# Reading an antibody interface on a DOMON-like protein, round by round

The target is a DOMON-like domain-containing protein from the bacterial family Sphingomonadaceae. The binder is an antibody Fv, a heavy and a light variable domain.

Target sequence: MLRQAQGERTWGLHALVRHPDTPSSKVEGVSVQLLSADASSMMIEFSVRGRSHVLVPEPAAPIRNDGLWKTTCFEAFLQPDHAASYLELNFSPSLAWAAYSFAEYRAGMSDIEPRFAPEIWLSQSDPDLDYLFLSAEFDVADALNGPFRLGLSAVIEEVDGTKSYWALAHPPGAPDFHHPDCFALHIPALGSP

Starting antibody: VH: EVKLQESGGGLVQPGGSMKLSCVASGFDFSSYPMSWVRQSPEKGLEWVAEIRTATRSYATHYAESVKGKFIISRDDSKSRLYLQMNSLRAEDTGIYYCVLDQRFARLFYYWGQGTSVTVSS VL: DIQLTQSPAFMAASPGEKVTITCSVSSSSIFDYLHWYQQKSETSPKPWIYGIFFRASGVPVRFSGSGSGTSYSLTISSMEAEDAATYYCQQYSGSTLTFGGGTKLEIK

Folding the sequences together gives this model.
């Protein structure tokens, strides 16, 4: 049984905010929802309204790759309470993924070897609704041992080359998904001691 | 086109065993967790068991009502899902569906036609 | 575990009537997420409304879903004869799933 965190809507559908300095020509919105979480894994789902305009990388082997953010890519950041360190996970519509740890803000990066490779599923709504769905289930390692902050974000490239950056929140300045201001959801400990 | 076809149901005495099979086609079977769901007039729809993919070491999860009695398994090379049912009781009577959880929305999107299991003396 | 209670268990509606059926969750779930299935006699269930408000493929626009927290509804804006069926709600809880008991909807 999951314990309720402050802000009972933490697990509900959350609209991501488009960064004001990036264009959004045809994509009408990006949202995210946590589908499940326990001591072993977390599952999340991103939904994009305006699927017909999104440049969706072709499906490929579900392997680790770097540089996924150079096109349409979905991201999760997990920072345990009282820690400077955090995890970054990238999920591509190509089914490729990446996982990194950082010792502190944008520093001390290393690859994570998760207990299992992130599993990614891609789907879409009925065409008249024009939604793209990407869900991912992933190993969260020690981040789920206690309460943590969660950042959820997306890079959306449109077929016309337009790129926009979406997150739960944005700090001042250029898009910066690593900034702690982006980690706007507070998740309670998922396995009680 | 996704197709799921169950077989192996029928009449069985209480305490008996039965193995259900489901043949899948029209999608990459090995990439998806699979489930069984059953339906009876008394209890309605009831999820029974799930089996994960090779990347999750084929981990399984069971409804409490069948834990220790049923064994879900899969053969990815043949695109087949199985349910071994042991120590059957009257309350296990129902229609058993093979279902595909596409994992978007955590929705059981595709269902087989079902195979009927009757546990009666 | 979560219990899902559908209301009403049975109802009938005339062509053109607005129909609302509800699904109540017995305890607070931190997952604000619910599906509806349609089942006609002698067939398997079909996805109908998913993720609270998304119509599955082929579902007429007269169907809509709403709700949050512990209370969810499926609405038919104008009843048609082909809408007569049993409707089930479903919610996912961890690695297990729970279905509602169903609402049987008939045409008058």
């Amino acid at each position: 049984m999951l314990r309720q965190a402050q802000g009972e809507r933490t697990w509900g559908l959350h609209a991501l905010v488009r960064h004001p300095d990036t264009p959004s020509s045809k994509v009408e919105g990006v949202s995210v929802q946590l589908l499940s979480a326990d001591a072993s894994s977390m599952m999340i789902e991103f939904s994009v309204r305006g699927r017909s305009h999104v440049l969706v990388p072709e499906p490929a082997a579900p392997i680790r790759n770097d540089g996924l953010w150079k096109t349409t890519c979905f991201e999760a950041f997990l920072q345990p309470d009282h820690a400077a360190s955090y995890l970054e996970l990238n999920f591509s519509p190509s089914l490729a993924w990446a996982a990194y740890s950082f010792a502190e803000y944008r520093a001390g990066m290393s690859d994570i070897e998760p207990r299992f490779a992130p599993e990614i599923w891609l789907s879409q709504s009925d065409p008249d609704l024009d939604y793209l769905f990407l869900s991912a289930e992933f190993d969260v390692a020690d981040a789920l041992n206690g309460p943590f902050r969660l950042g959820l974000s997306a890079v959306i490239e449109e077929v016309d080359g337009t790129k926009s950056y979406w997150a739960l929140a944005h700090p001042p300045g250029a898009p910066d998904f690593h900034h702690p201001d982006c980690f706007a959801l507070h998740i309670p400990a998922l396995g009680s001691p | 086109e996704v197709k799921l076809q169950e077989s192996g149901g029928g009449l069985v005495q209480p305490g008996g065993s039965m193995k259900l099979s489901c043949v899948a086609s029209g999608f990459d079977f090995s990439s998806y967790p699979m489930s069984w769901v059953r339906q009876s007039p008394e209890k309605g729809l009831e999820w029974v068991a799930e089996i994960r993919t090779a990347t999750r070491s084929y981990a399984t999860h069971y409804a409490e009502s069948v834990k220790g009695k049923f064994i879900i398994s899969r053969d990815d090379s043949k695109s087949r899902l199985y349910l071994q049912m042991n120590s059957l009781r009257a309350e296990d009577t129902g229609i058993y569906y093979c279902v595909l959880d596409q994992r978007f929305a955590r929705l059981f999107y595709y269902w087989g036609q079902g195979t009927s299991v009757t546990v009666s003396s | 575990d979560i219990q899902l209670t559908q209301s009403p268990a049975f109802m009938a509606a005339s062509p053109g009537e607005k129909v609302t059926i509800t699904c109540s969750v017995s305890s607070s779930s931190i997952f604000d997420y619910l599906h509806w299935y349609q089942q006609k006699s002698e067939t398997s269930p079909k996805p109908w409304i998913y993720g609270i408000f998304f119509r599955a493929s082929g579902v007429p626009v007269r169907f809509s879903g709403s709700g949050s927290g512990t209370s969810y509804s499926l609405t038919i804006s104008s009843m048609e004869a082909e809408d007569a069926a049993t409707y089930y709600c479903q919610q996912y809880s961890g690695s297990t799933l729970t279905f509602g008991g169903g609402t049987k909807l008939e045409i008058k």

Numbering runs sequentially along each chain. The structures and the outcomes alike are computational estimates, and nothing here has been measured in a laboratory.

The site lies mostly on β-strands. It mixes greasy and aromatic residues (Leu34, Leu35, Met43, Trp121, Tyr131, Phe133) with acids (Glu45, Glu119, Glu137), and loops containing Trp11, Leu13 and Asp128 border it. In the starting model, the heavy chain sets arginines against Glu119 and Glu137, while the light chain lays aromatic side chains over the greasy strands. Each round mutates the parent, the best design so far.

## Light Phe31Leu + Arg55Tyr + Gly94Asn

What if the light chain trades an aromatic ring in CDR-L1, a charge in CDR-L2 and a glycine in CDR-L3 for Leu31, Tyr55 and Asn94? The trio underperforms the parent in silico, so the parent stays. Phe31 packs against target Trp11, Leu34, Leu35 and Ser36; Leu31 loses Trp11. Arg55 forms a salt bridge with Asp128, whereas Tyr55 rests on Arg3. Residue 94 makes only slight contact either way. The pose also shifts, bringing light Phe54 onto Leu13 and Ser47. Losing the charge pair with Asp128 may contribute.

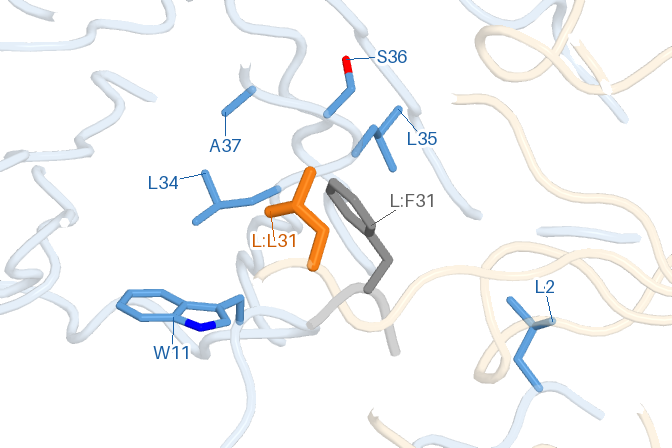
Light Phe31Leu near target Trp11, Leu34, Leu35 and Ser36; old side chain gray, new one orange, target residues blue. The close-ups each come from a single predicted structure, whose polar contacts are dashed; the description keeps to bonds found in a majority of the models.

## Light Tyr50Arg + Phe54Tyr

Could a positive charge at framework position 50 and a hydroxyl at CDR-L2 position 54 suit this surface? This pair outperforms the parent in silico and becomes the new parent. Tyr50 only packs on target Phe133; Arg50 keeps that contact and adds a salt bridge with Glu45 and a hydrogen bond to Ser123. Tyr54 still packs on Tyr131 and Phe133, as Phe54 did. The opposite charges of Arg50 and Glu45 probably help, though the two mutations are not tested apart.

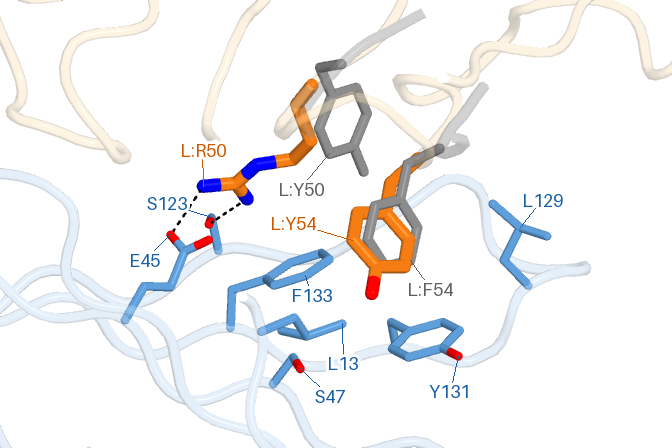
Light Tyr50Arg and Phe54Tyr beside target Glu45, Ser123, Tyr131 and Phe133.

## Light Ser28Ile + Arg50Leu + Arg55Lys

Does the light chain tolerate isoleucine at 28 in CDR-L1, leucine at 50 and lysine at 55? It underperforms by a large margin in silico, and the parent is kept. Ser28 has no lasting contact to lose. Arg50 holds Glu45, Ser123 and Phe133, while Arg55 pairs with Asp128 and packs on Leu129. The model offers no dependable placement for the replacements. Leu50 cannot pair with Glu45, a plausible part of the problem.

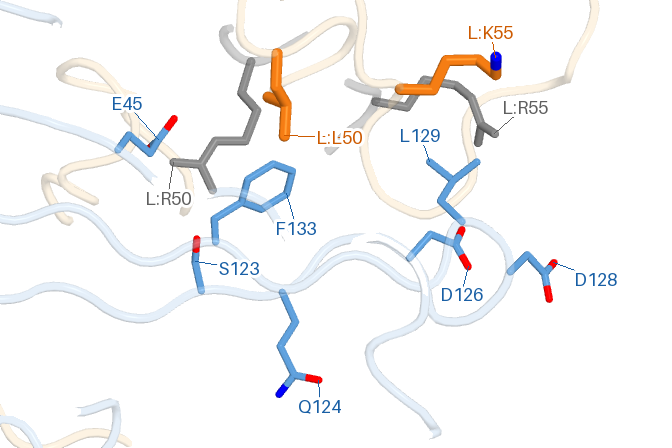
Light Arg50Leu and Arg55Lys near target Glu45, Ser123, Asp128 and Leu129.

## Heavy Gln102Trp + Phe104Ile

What happens when CDR-H3 gains a tryptophan at 102 and gives up a phenylalanine at 104? The double mutant outperforms its parent in silico, and both changes carry forward. Yet their own contacts do not say why: Trp102 finds no stable partner, and Ile104 merely grazes target Ser123, where Phe104 packed on Trp121 and Ser123. The gains appear on the light chain, where the Gly51 backbone hydrogen-bonds to Gln33, Phe53 packs on Leu13 and Tyr54 hydrogen-bonds to Ser47. Heavy Arg103 loses its packing on Trp121.

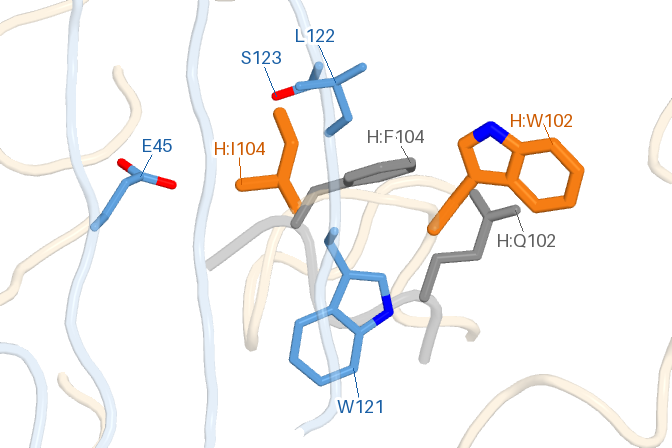
Heavy Gln102Trp and Phe104Ile around target Trp121 and Ser123.

## Light Phe53Lys + Tyr54Asn

Can two neighboring aromatics in CDR-L2 become polar? In silico this pair underperforms by a wide margin, and the parent remains. Phe53 packs on target Leu13 and Gln33; Tyr54 hydrogen-bonds to Ser47 and packs on Tyr131 and Phe133. No trustworthy pose emerges for Lys53 or Asn54. Neither has a ring to offer this largely greasy patch, which may explain the drop.

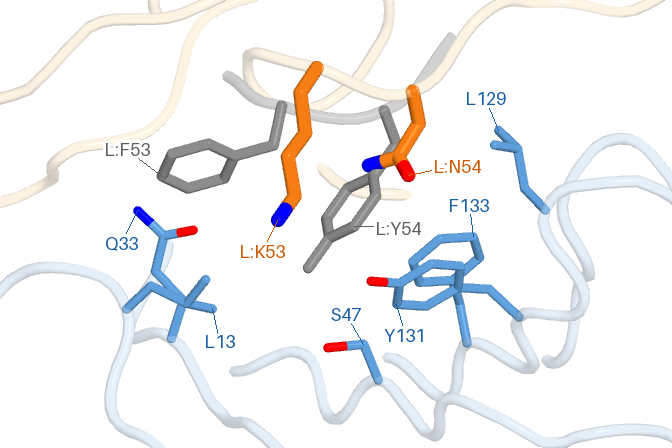
Light Phe53Lys and Tyr54Asn near target Leu13, Gln33, Ser47, Tyr131 and Phe133.

## Heavy Arg52Ser + Light Phe31Ile + Tyr33His

What if CDR-H2 loses an arginine while CDR-L1 swaps both of its aromatics? The triple mutant underperforms heavily in silico, leaving the parent in place. Heavy Arg52 forms a salt bridge with target Glu137. Light Phe31 spans Leu34, Leu35, Ser36, Ala37, Met42 and Leu190, and Tyr33 packs on Gln33 and Leu35 while hydrogen-bonding to Glu45. The new arrangement is too uncertain to read, but uncharged Ser52 cannot replace the salt bridge.

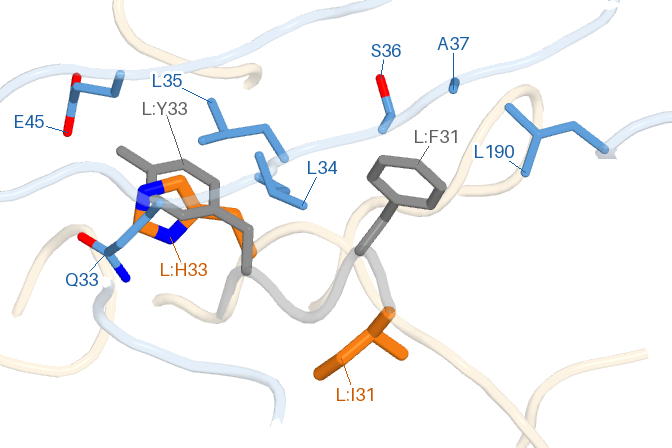
Light Phe31Ile and Tyr33His near target Leu34, Leu35 and Glu45, with the variant laid onto the earlier pose.

## Heavy Arg56Glu + Light Ser28Gly + Phe53Trp

How does the site respond to a reversed charge in CDR-H2, a glycine at light 28 and a larger ring at light 53? Again the design underperforms by a large margin in silico; the parent holds. Heavy Arg56 packs on target Phe116 and Glu119 and forms salt bridges with Glu119 and Glu137. Glu56 would bring like charge to those acids, a likely penalty. Light Ser28 has no steady contact, and Phe53 touches Leu13 and Gln33. The variant's own pose is unreliable.

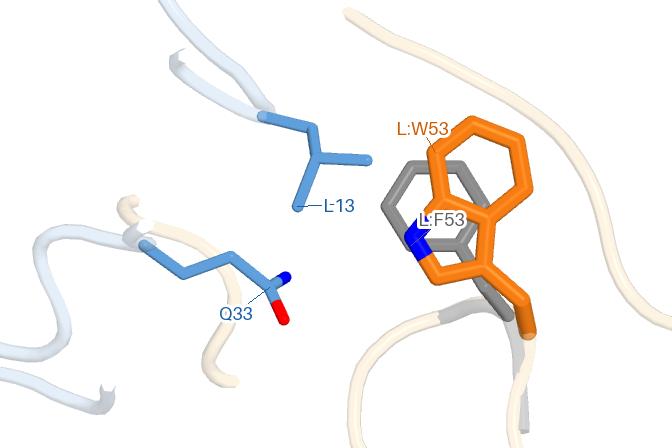
Light Phe53Trp by target Leu13 and Gln33, with the variant laid onto the earlier pose.

## Heavy Arg52Val + Light Phe31Val + Gly51Asn

Would valine do at heavy 52 and light 31, with asparagine at light 51? Such a design underperforms badly in silico, and nothing is carried forward. At stake are the heavy Arg52 salt bridge with target Glu137, the broad packing of light Phe31 and the backbone hydrogen bond from Gly51 to Gln33. The prediction does not settle on a usable pose. Valine carries no charge for Glu137, one probable cost among three changes.

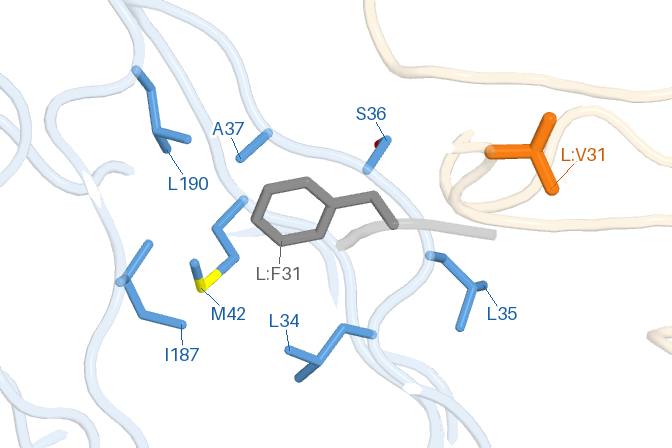
Light Phe31Val near target Leu34, Leu35, Ala37 and Met42, with the variant laid onto the earlier pose.

## Heavy Ile104Pro + Light Arg50Tyr + Tyr54Phe

What if proline enters CDR-H3 while light 50 and 54 return to their starting residues? The combination underperforms by a large margin in silico, so the parent stands. Pro104 packs on target Trp121 and Ser123, more than Ile104 manages. Tyr50, however, keeps only Phe133, losing Glu45 and Ser123, and Phe54 loses the hydrogen bond to Ser47. Heavy Thr53 gains a hydrogen bond to Glu119. The missing polar and charged contacts on the light chain may outweigh these gains.

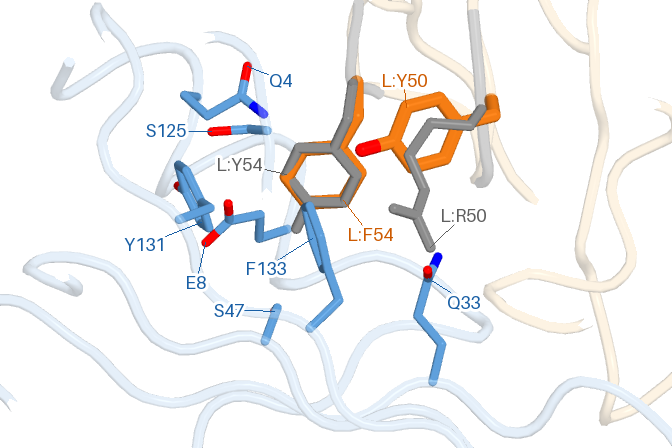
Light Arg50Tyr and Tyr54Phe near target Ser47, Tyr131 and Phe133.

## Heavy Arg106Ile + Light Phe53Ser + Gly94Arg

Can CDR-H3 drop an arginine while the light chain takes a small Ser53 and a long Arg94? Here the mutant underperforms in silico, and the parent is retained. Ile106 still packs on target Met43, as Arg106 does. Ser53 loses Leu13 and Gln33, perhaps because it is too small to fill the place of phenylalanine. Arg94 moves from the fringe of Ser36 to that of Ser192 and Pro193. The light Gly51 and Tyr54 hydrogen bonds to Gln33 and Ser47 vanish too.

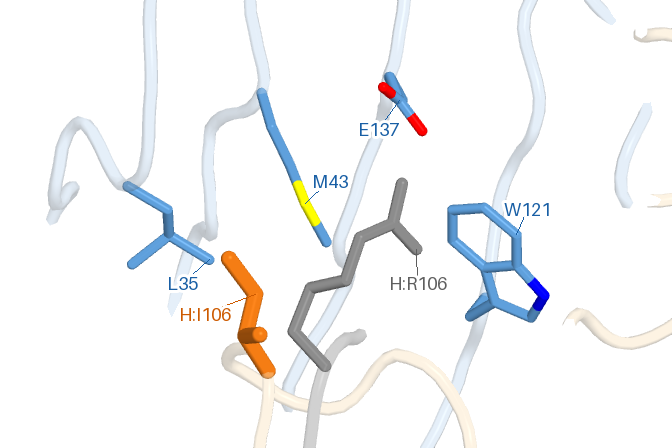
Heavy Arg106Ile near target Leu35, Met43, Trp121 and Glu137.

## Heavy Ile104Pro + Ala105Ser + Light Arg50Tyr

Does proline at heavy 104 fare differently beside Ser105, with light 50 again a tyrosine? In silico the answer is a large underperformance, and the parent continues. Pro104 packs on target Trp121 and Ser135, while Ser105 loosens the packing of Ala105 on Met43. Light Tyr50 once more retains Phe133 but gives up Glu45 and Ser123. The lost charge pairing is a reasonable suspect, but Pro104 and Tyr50 have appeared only together.

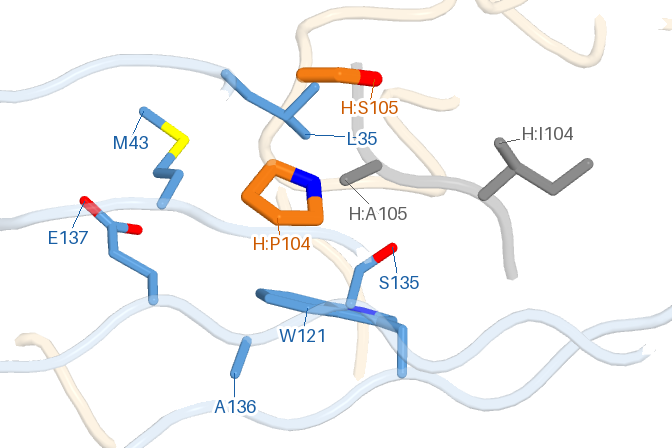
Heavy Ile104Pro and Ala105Ser near target Met43, Trp121 and Ser135, with the old binder laid onto the new pose.

## Heavy Arg52Lys + Light Phe53Trp + Arg55Ile

Is lysine an adequate stand-in for heavy Arg52, alongside Trp53 and Ile55 on the light chain? This version underperforms in silico, and the parent goes on unchanged. Lys52 finds no stable partner, although it keeps the positive charge that Arg52 directs at target Glu137. Trp53 holds Leu13 but not Gln33. Ile55 stays on Leu129 but, being uncharged, cannot keep the salt bridge with Asp128, a likely contributor.

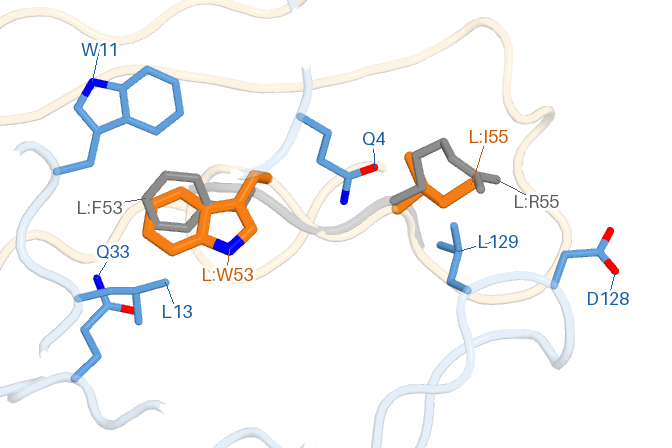
Light Phe53Trp and Arg55Ile near target Leu13, Gln33, Asp128 and Leu129.

## Light Gly51Gln + Tyr92Arg

What do a longer side chain in CDR-L2 and a charge in CDR-L3 bring? They underperform by a large margin in silico, and the parent persists. Gln51 gains a hydrogen bond to target Glu45, but the Gly51 backbone bond to Gln33 is gone. Tyr92 packs on Ser36 and Met43; Arg92 only skims Ser36, possibly because a charged chain suits Met43 poorly. The pose moves, and light Tyr54 and Ser57 lose hydrogen bonds to Ser47 and Asp126.

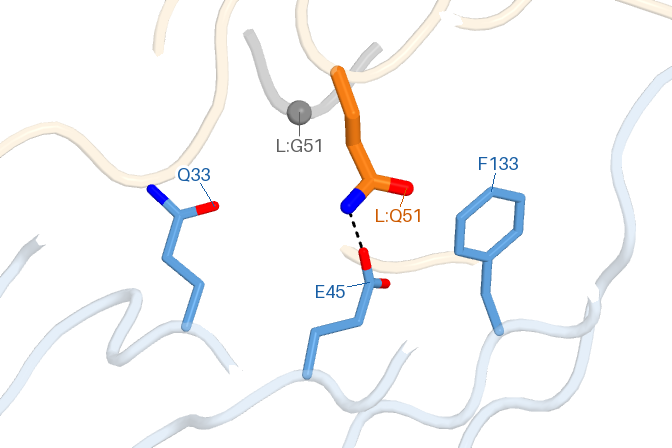
Light Gly51Gln near target Gln33, Glu45 and Phe133.

## Light Asp32Ser + Tyr33Ile + Tyr54Asn

Can CDR-L1 take serine and isoleucine while CDR-L2 takes asparagine? The trio underperforms strongly in silico, so the parent survives. Ser32 does gain packing on target Trp11 and a backbone hydrogen bond with Leu34. Ile33 keeps Leu35 but loses Gln33 and Glu45. Asn54 keeps Phe133 but loses Tyr131 and Ser47, and light Arg55 drops its salt bridge with Asp128. The loss of the Tyr54 ring plausibly matters.

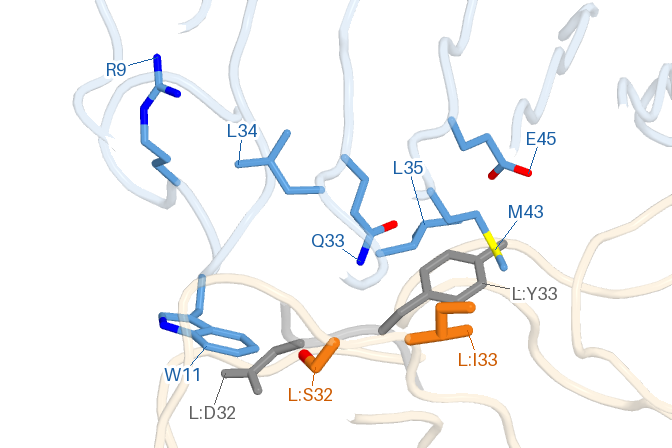
Light Asp32Ser and Tyr33Ile near target Trp11, Gln33, Leu34, Leu35 and Glu45.

## Heavy Ile104Trp + Light Asp32Glu + Tyr54Ser

Is there room for a tryptophan at heavy 104, with Glu32 and Ser54 on the light chain? The model underperforms by a wide margin in silico, and the parent is unchanged. Ile104 and light Asp32 have only marginal contacts, with target Ser123 and Leu34, but Tyr54 engages Ser47, Tyr131 and Phe133. With no confident arrangement to inspect, the cause stays open; small Ser54 cannot supply the missing ring.

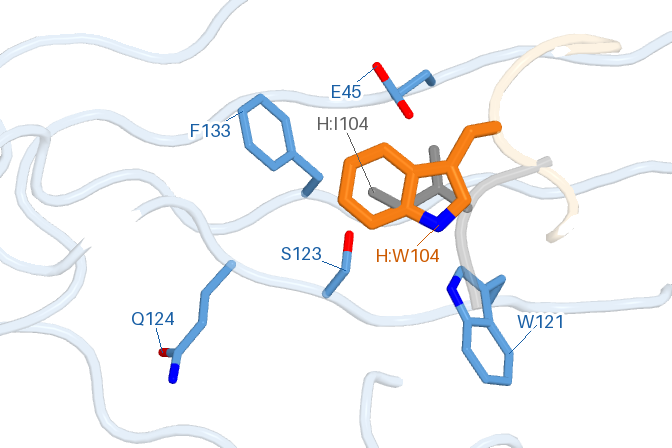
Heavy Ile104Trp near target Trp121, Ser123 and Phe133.

## Heavy Ser31Arg + Thr55Gln + Light Tyr33Val

What if two heavy-chain loops receive longer side chains while light Tyr33 shrinks to valine? The triple mutant outperforms the parent in silico, and all three mutations are kept. In CDR-H1, Arg31 packs on target Trp121, where Ser31 had no steady contact. In CDR-H2, the Gln55 side chain hydrogen-bonds to the backbone of Ala117. Val33 keeps Gln33 and Leu35 but forgoes the hydrogen bond to Glu45. Heavy Arg103 now packs on Met43 and Trp121 and pairs with Glu137. Greater reach at 31 and 55 probably helps, though no mutation is isolated.

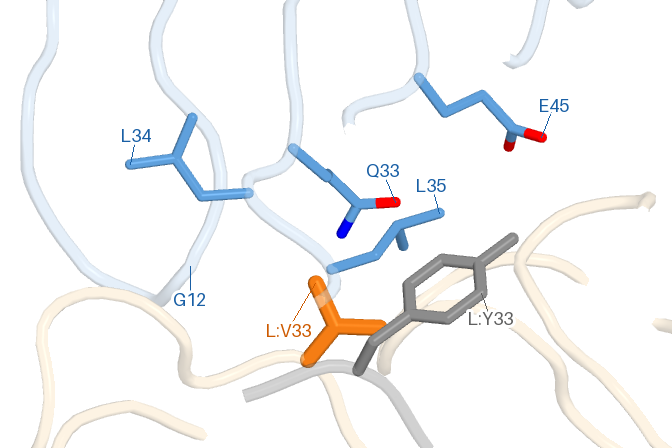
Light Tyr33Val near target Gln33, Leu35 and Glu45.

## The best design and what this target wants

The last parent is the best design overall, and it outperforms the starting antibody by a large margin in silico.

Best design: VH: EVKLQESGGGLVQPGGSMKLSCVASGFDFSRYPMSWVRQSPEKGLEWVAEIRTAQRSYATHYAESVKGKFIISRDDSKSRLYLQMNSLRAEDTGIYYCVLDWRIARLFYYWGQGTSVTVSS VL: DIQLTQSPAFMAASPGEKVTITCSVSSSSIFDVLHWYQQKSETSPKPWIRGIFYRASGVPVRFSGSGSGTSYSLTISSMEAEDAATYYCQQYSGSTLTFGGGTKLEIK

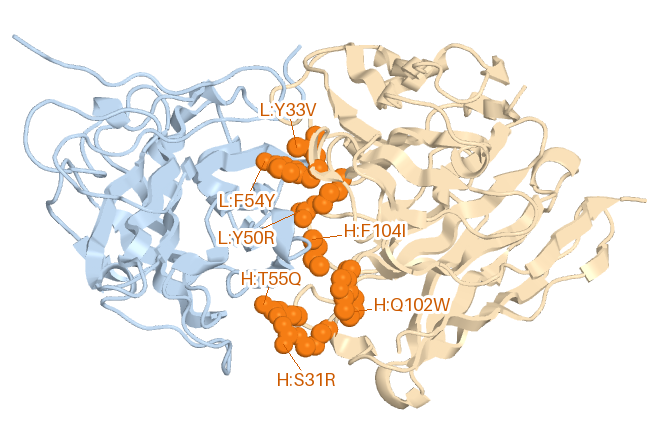
The whole complex, target pale blue and binder pale orange, with side chains that differ from the start as orange spheres.

The predictions favor a binder that answers the target's acids with arginine. Heavy Arg52, Arg56 and Arg103 face Glu137, and light Arg50 pairs with Glu45. Every set that replaces Arg52, even with lysine, underperforms, as do those with Glu56 or without Arg50. Light Arg55 follows the same pattern opposite Asp128, though its salt bridge is absent from the best model.

They also favor aromatic side chains on the light chain: Phe31 over Leu34, Leu35 and Met42, Phe53 on Leu13, and Tyr54 on Tyr131 and Phe133 with a hydrogen bond to Ser47. Smaller or polar replacements there appear only in underperforming sets, and so does Trp53, so a bigger ring is no safe upgrade. Light 33 seems more flexible: valine sits in a winning set, while histidine and isoleucine sit in losing ones.

On the heavy chain, Arg31 against Trp121 and Gln55 at Ala117 look useful, and Ile104 looks preferable to proline or tryptophan. The advice is to avoid acids facing Glu119 and Glu137, and to avoid stripping charge or rings from these positions. Since mutations always arrive in groups, each lesson is a lead to test singly, not a settled rule.